# Mutating a nanobody against a DUF1896 domain-containing protein

Target, a DUF1896 domain-containing protein: MQNRLMEKLWTYIVHNNPELMLRLQEQQGVTQYLEEKVSGIMPQVMQLLEEGKPLYIIEETALEELTAGLKPSRYLYLLSVLEEEFPQDYKRLKENGTLTYEIVNLIEACKDIFSDFDFNTDNEDNRHLRYAIIGEVHNYFN

Starting nanobody, numbered sequentially along its chain: DVQLVESGGGLVQPGGSLRLSCAASESISGFFLMAWYRQGPGEQRELVAVILSFGAAYYADSVKGRFTISRDNAKNMVYLLMSNLRPEDTAVYYCNRGSEAPWGQGTQVTVSS

Predicted starting complex, target first:
């Protein structure tokens, strides 16, 4: 079984955090980012190798550690808000191919809301956060 | 799936040097890491060095500063340059793409005065 940890991390970023993907590509920093992140978890990888863990366990453990700081995804949160609360805008943006671009813009437009609520894995279900985001998305499109 | 063949071991005096080689039957350019292990008489196999696909290298404390791992992806080779060898470095040395079977036959390094 091949060990493709950097490829899996990049795939995760592309699907879950495309705002990070776009920033890294614009800065021409994709390779450096991936290498630095993988290097940072090598003490844990070395310990798992010394313990004789199978490669798939090492890979799963490393990927979970590498992606922990990328959760929760503001991109996926806003995607769900658009799908559920703004279905006509969602359909229009998907059909004209601008959906991801507009969500990345919305992340910036909502940055203070995410910060004020301290958006994290423990408060993804906060209804006050969701209503504040819905309000900002409404202003963005109108 | 990949066959790994270790070579370059031998008998050497303390303070001497050896270069071990690991020849892979398939391309190693896609492997996240390659590692060297060693197993001394009556001991458990222990990790010696790791090299990542982009060239970063990591070492056990016992060999840090004396051993250098390198890889040549074009030749499908991994190397372990051992310098300032000590009797406690005596072991069978193995390379692996991780930490699990199958293991090669290894190459014996014996350091004796």

All structures and effects on binding described here were computed, and none was measured in an experiment.

1. V50I/R97H was predicted to destabilize the complex severely relative to the starting design, which served as the reference. The binder's V50, in CDR2, had packed against target M46, while R97 in CDR3 had only grazed target Q2, N3 and L55. The mutant could not be placed reliably. Either the extra bulk at 50 or the shorter ring at 97 could have been responsible, and neither was kept.

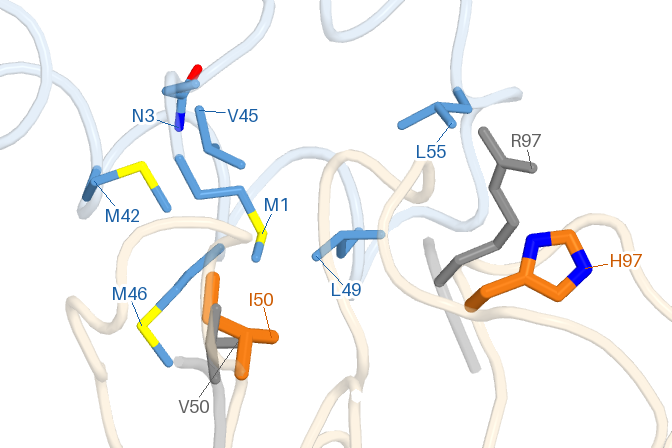
V50I/R97H, with old side chains in gray, new ones in orange and target residues, including N3, M46 and L55, in blue. In every panel, a dashed line is a polar contact in that particular model; some don't hold up in repeat predictions, and the text doesn't count them.

2. With F32N, the modelled interface deteriorated. In CDR1, F32 had packed against target N3, L5 and V38 and shared a backbone hydrogen bond with N3. Asparagine lost V38 but hydrogen bonded to target E59 and the backbone of R4 and L5. These bonds apparently did not repay the loss of a large nonpolar side chain, and F32 stayed.

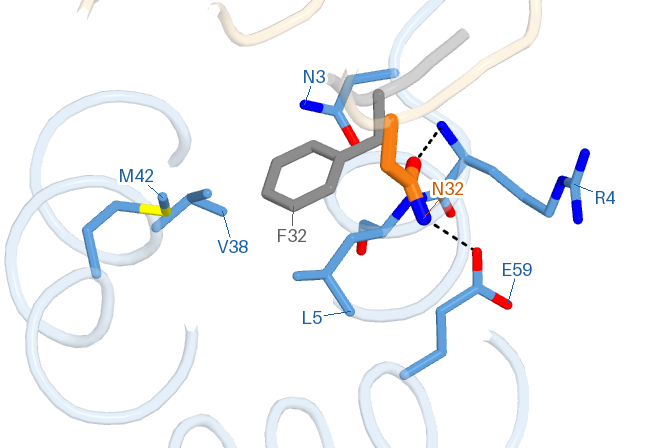
F32N among target N3, R4, L5, V38 and E59.

3. F54D was predicted to stabilize the complex and became the reference. The CDR2 phenylalanine had lain against target M6, E35 and V38, whereas aspartate met Q2 and N3 in the target's N-terminal loop and hydrogen bonded to N3. Elsewhere, the binder's F32 exchanged target N3 for L55 and E59, and its L33 gained target L55, although its Y58 lost a hydrogen bond to target S39. The benefit may have come from both the polar contact and the rearranged packing.

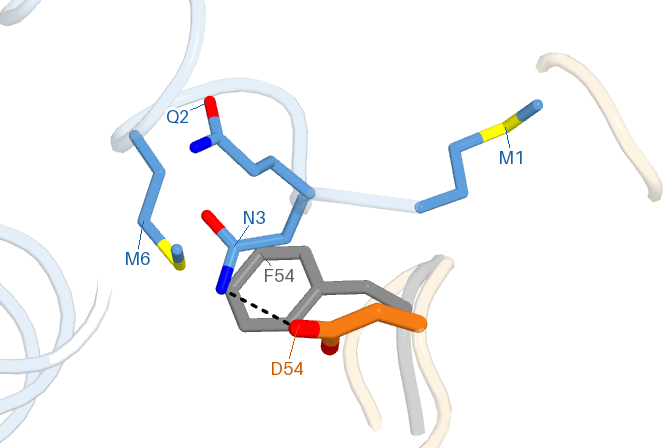
F54D near target Q2, N3 and M6, with the old binder superimposed on the new pose.

4. D54T/Y58L made the modelled interface deteriorate sharply, and both mutations were dropped. The binder's D54 had bonded to target N3, and Y58, also in CDR2, had covered target M42 and M46. No dependable pose emerged for the mutant. Threonine removed a charge and leucine an aromatic ring with its hydroxyl, but their effects could not be separated.

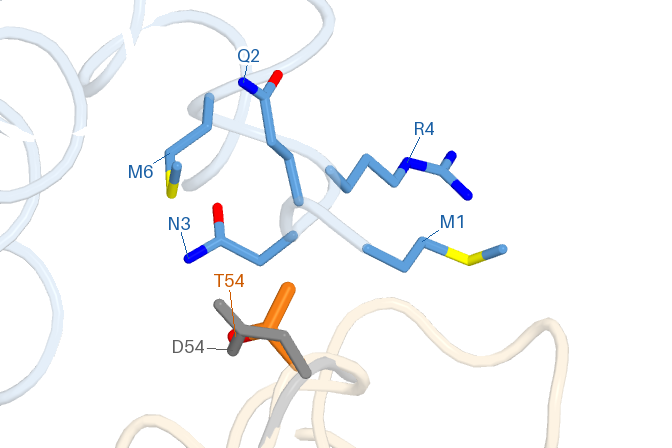
D54T overlaid on the earlier pose beside target Q2, N3 and R4.

5. L52H/Y59S was predicted to destabilize the complex greatly, so the reference stood. In CDR2, L52 had packed against target N3 and M42, while Y59 had hardly reached target M46. The mutant's position on the target was uncertain. A polar ring beside methionine was a plausible cause, though the serine may also have contributed.

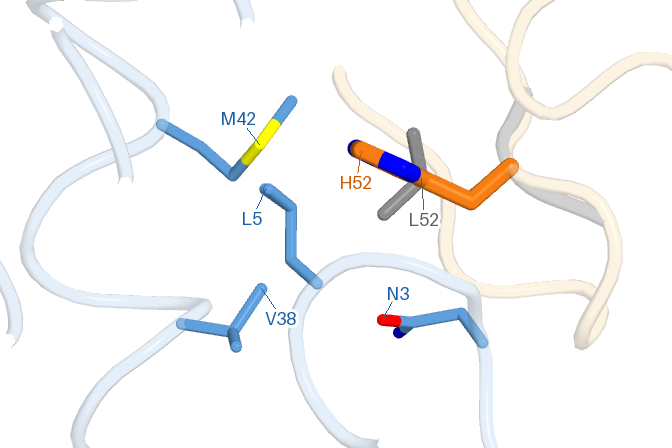
L52H overlaid on the earlier pose near target N3, V38 and M42.

6. F32L left the modelled interface about as good as before and was not adopted. The binder's phenylalanine had contacted target R4, L5, L55 and E59, and leucine retained all but L55. Together with the asparagine result, this suggested that nonpolar bulk mattered more here than aromaticity.

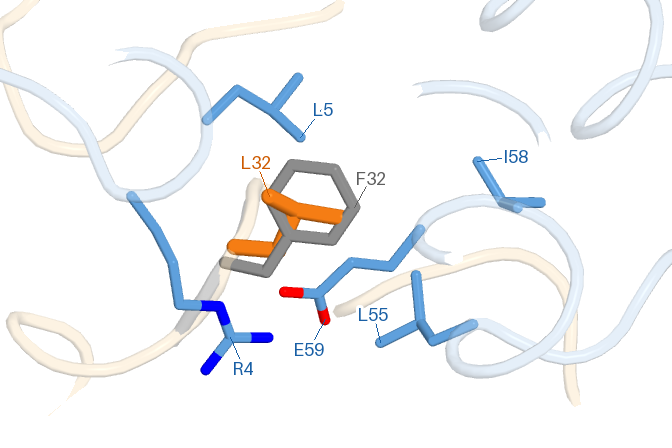
F32L with target R4, L5, L55 and E59.

7. For E100K, the prediction was a strongly destabilized complex, and glutamate was retained. This CDR3 residue had packed against target P54 and hydrogen bonded to the backbone of L55, but the lysine mutant had no convincing pose. A carboxylate can accept a hydrogen bond from a backbone NH and a lysine side chain cannot, which probably explained the loss.

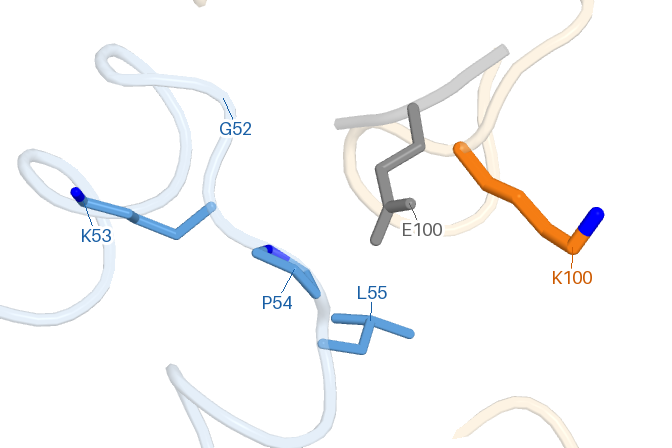
E100K overlaid on the earlier pose by target K53, P54 and L55.

8. Under Y59M/R97Y, the modelled interface deteriorated markedly, and the reference was unchanged. The binder's Y59 and R97 had only brushed target M46 and L55, respectively. Methionine found no lasting contact, while Y97 formed a backbone hydrogen bond with target N3 in a shifted pose. The binder also lost the packing of L52 on target N3 and of S99 on target L49, along with the bond from E100 to target L55. One new bond seemed poor compensation for this disruption.

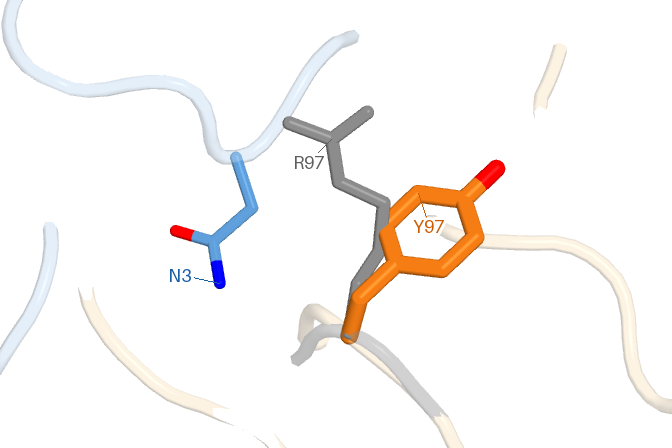
R97Y beside target N3, with the old binder superimposed on the new pose.

9. S99F was predicted to destabilize the complex substantially and was discarded. The small CDR3 serine had fitted against target L49 and G52 and hydrogen bonded to the backbone of K53. With phenylalanine, the binder could not be positioned with confidence, perhaps because the ring was too large to sit so close to the target's backbone.

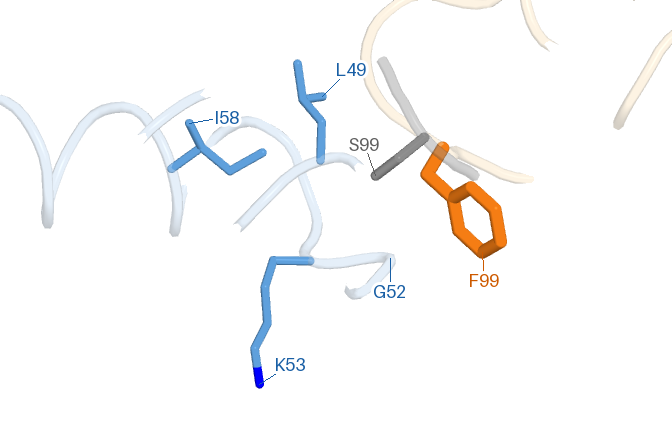
S99F next to target L49, G52 and K53.

10. The modelled interface deteriorated badly with L52T, so leucine remained. The binder's L52 had reached target N3 and M42, whereas the mutant yielded no reliable arrangement. Since this mutation came alone, it showed that position 52 was itself sensitive. Threonine, being shorter and more polar, probably covered the methionine poorly.

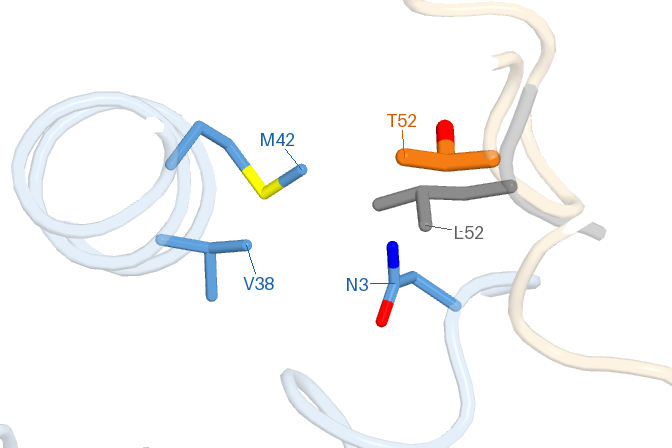
L52T facing target N3, V38 and M42.

11. Y58Q/S99D was predicted to stabilize the complex, and both mutations joined F54D in the reference. The binder's Q58 kept the tyrosine's contacts with target M42 and M46 and added P43, perhaps because its flexible chain followed the helix surface more closely. D99 gave up the serine's contacts with target L49, G52 and K53 and made no persistent new ones. Elsewhere, the binder's D54 gained a hydrogen bond to the backbone of target L5, and its F32 traded target L55 for I58. Its framework residue L47 replaced a backbone hydrogen bond to target E50 with packing, and its L52 lost target N3. Neither mutation could be credited alone.

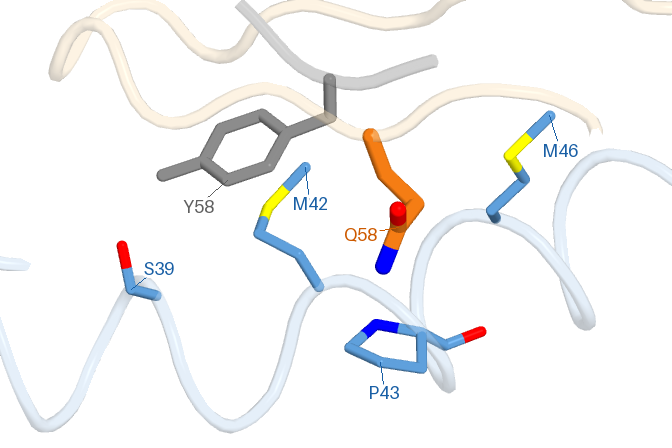
Y58Q against target S39, M42, P43 and M46.

12. L33F/A57V was predicted to destabilize the complex heavily and was not carried forward. In CDR1, L33 had packed against target L49 and L55, while A57 in CDR2 lay just within reach of target M42. The mutant lacked a trustworthy pose. Both mutations added bulk, so crowding at either site was a possible cause.

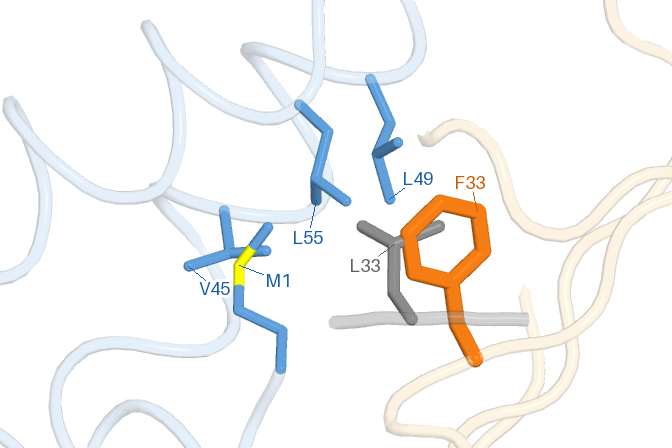
L33F near target V45, L49 and L55.

13. With F32Q/S53H, the modelled interface deteriorated steeply, leaving the reference in place. The binder's F32 had rested on target L5, I58 and E59, and S53 in CDR2 had skimmed target N3 and R4. The mutant's placement was unresolved. A polar amide at 32 again looked ill suited to nonpolar neighbors, although the larger histidine could have shared the blame.

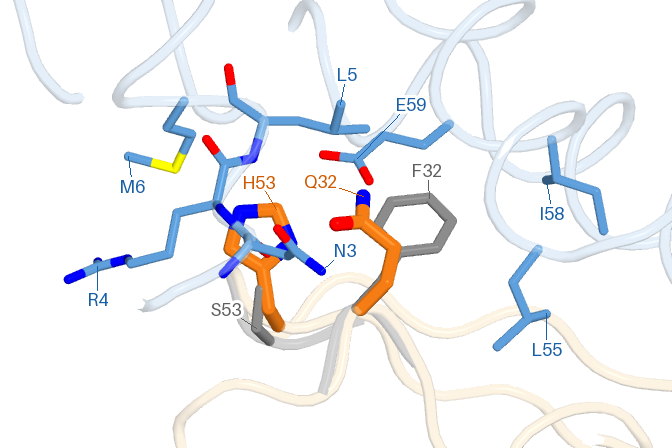
F32Q/S53H overlaid on the earlier pose among target N3, R4, L5, I58 and E59.

14. L52Q was predicted to destabilize the complex profoundly and was rejected. The binder's leucine had packed against target M42, and no clear pose was found with glutamine. Because glutamine is long enough to span the same distance, the result pointed to a need for leucine's nonpolar, branched shape as well as its reach.

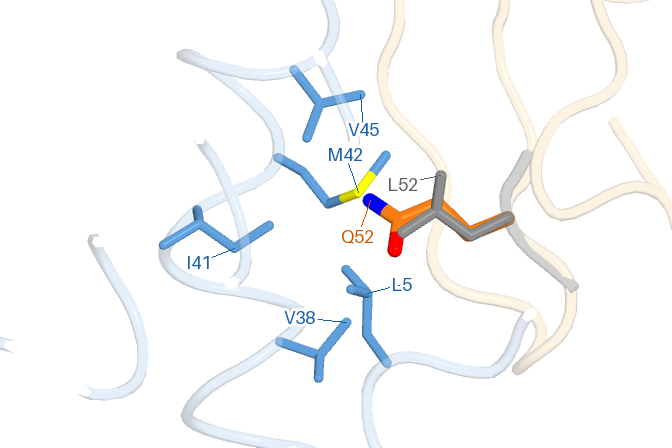
L52Q overlaid on the earlier pose near target V38, I41, M42 and V45.

15. G30S/D54Y caused the modelled interface to deteriorate, and the reference was kept. In CDR1, G30 had made marginal contact with target M1, and serine made no steady contact at all. The binder's D54 had packed against target L5 and M6 and hydrogen bonded to their backbone, whereas tyrosine lay against M1, Q2 and N3 without those bonds. Their loss was the likelier cause, as aspartate suits the free NH groups at the start of a helix.

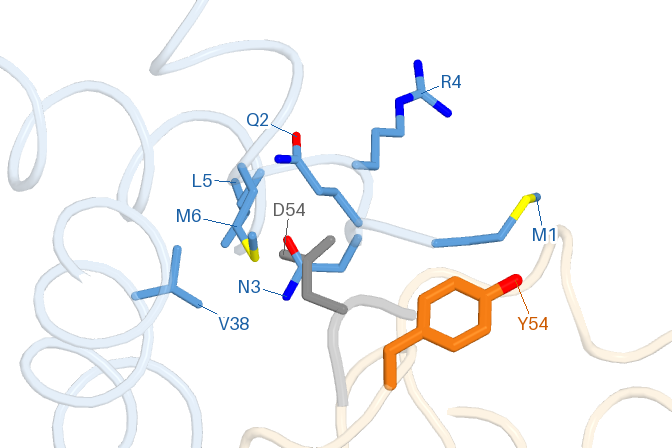
D54Y alongside target M1, Q2, N3, L5 and M6.

16. A large destabilization of the complex was predicted for L33R/R97G, and neither mutation was retained. The binder's L33 had packed against target L49 and L55, and its R97 against L55. The mutant gave no credible pose. It put a charge beside the target's leucines and also removed a side chain that covered one of them, and either could have been costly.

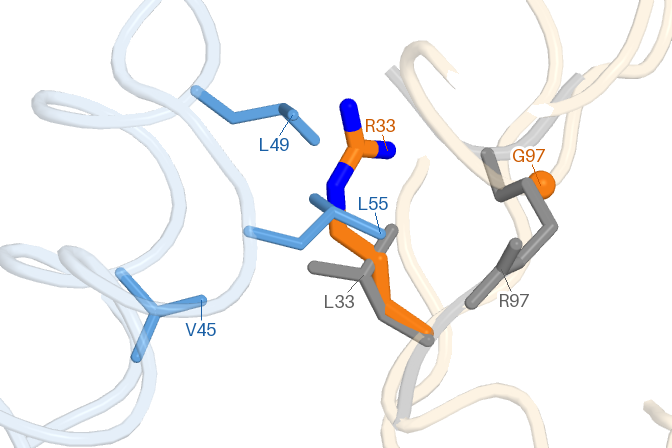
L33R/R97G overlaid on the earlier pose by target V45, L49 and L55.

17. F31H/L52W made the modelled interface deteriorate drastically and was set aside. F31 in CDR1 had no consistent contact with the target, while the binder's L52 had rested on target M42. The mutant could not be located confidently on the target. Tryptophan may have been too large for the space that leucine filled, though an effect of histidine on CDR1 could not be excluded.

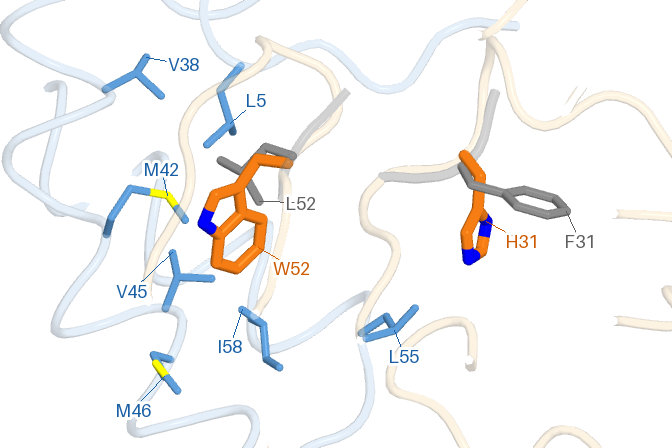
F31H/L52W overlaid on the earlier pose near target L5, V38, M42 and M46.

The best design was F54D/Y58Q/S99D, whose modelled interface was confidently placed and greatly improved over the start.

Final nanobody: DVQLVESGGGLVQPGGSLRLSCAASESISGFFLMAWYRQGPGEQRELVAVILSDGAAQYADSVKGRFTISRDNAKNMVYLLMSNLRPEDTAVYYCNRGDEAPWGQGTQVTVSS

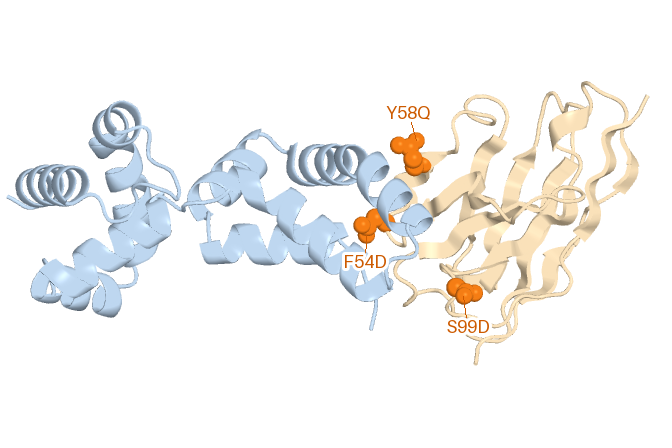
The whole final complex, with the target in pale blue, the binder in pale orange and the side chains that differ from the start as orange spheres.

The predictions favored a binder that covered the target's nonpolar helical surface with moderately sized hydrophobic side chains. The binder's L52 and A56 met target M42, its L47 and V50 met target M46 and L49, and its L33 met target L49 and L55. Position 32, against target L5 and I58, did about equally well with phenylalanine or leucine when the two were compared. Two acidic binder residues anchored this patch to the target's backbone, D54 at L5 and M6, and E100 at L55. The binder's Q58, lying over target M42, P43 and M46, was favored together with D99.

The predictions argued against polar replacements at binder positions 32 and 52, aromatic rings at 54 and 99, and charge reversal at 100. Every mutant that altered L33 or R97 also fared much worse, though always with a second mutation present. Overall, the models favored snug nonpolar packing bordered by carboxylates able to reach the target's backbone.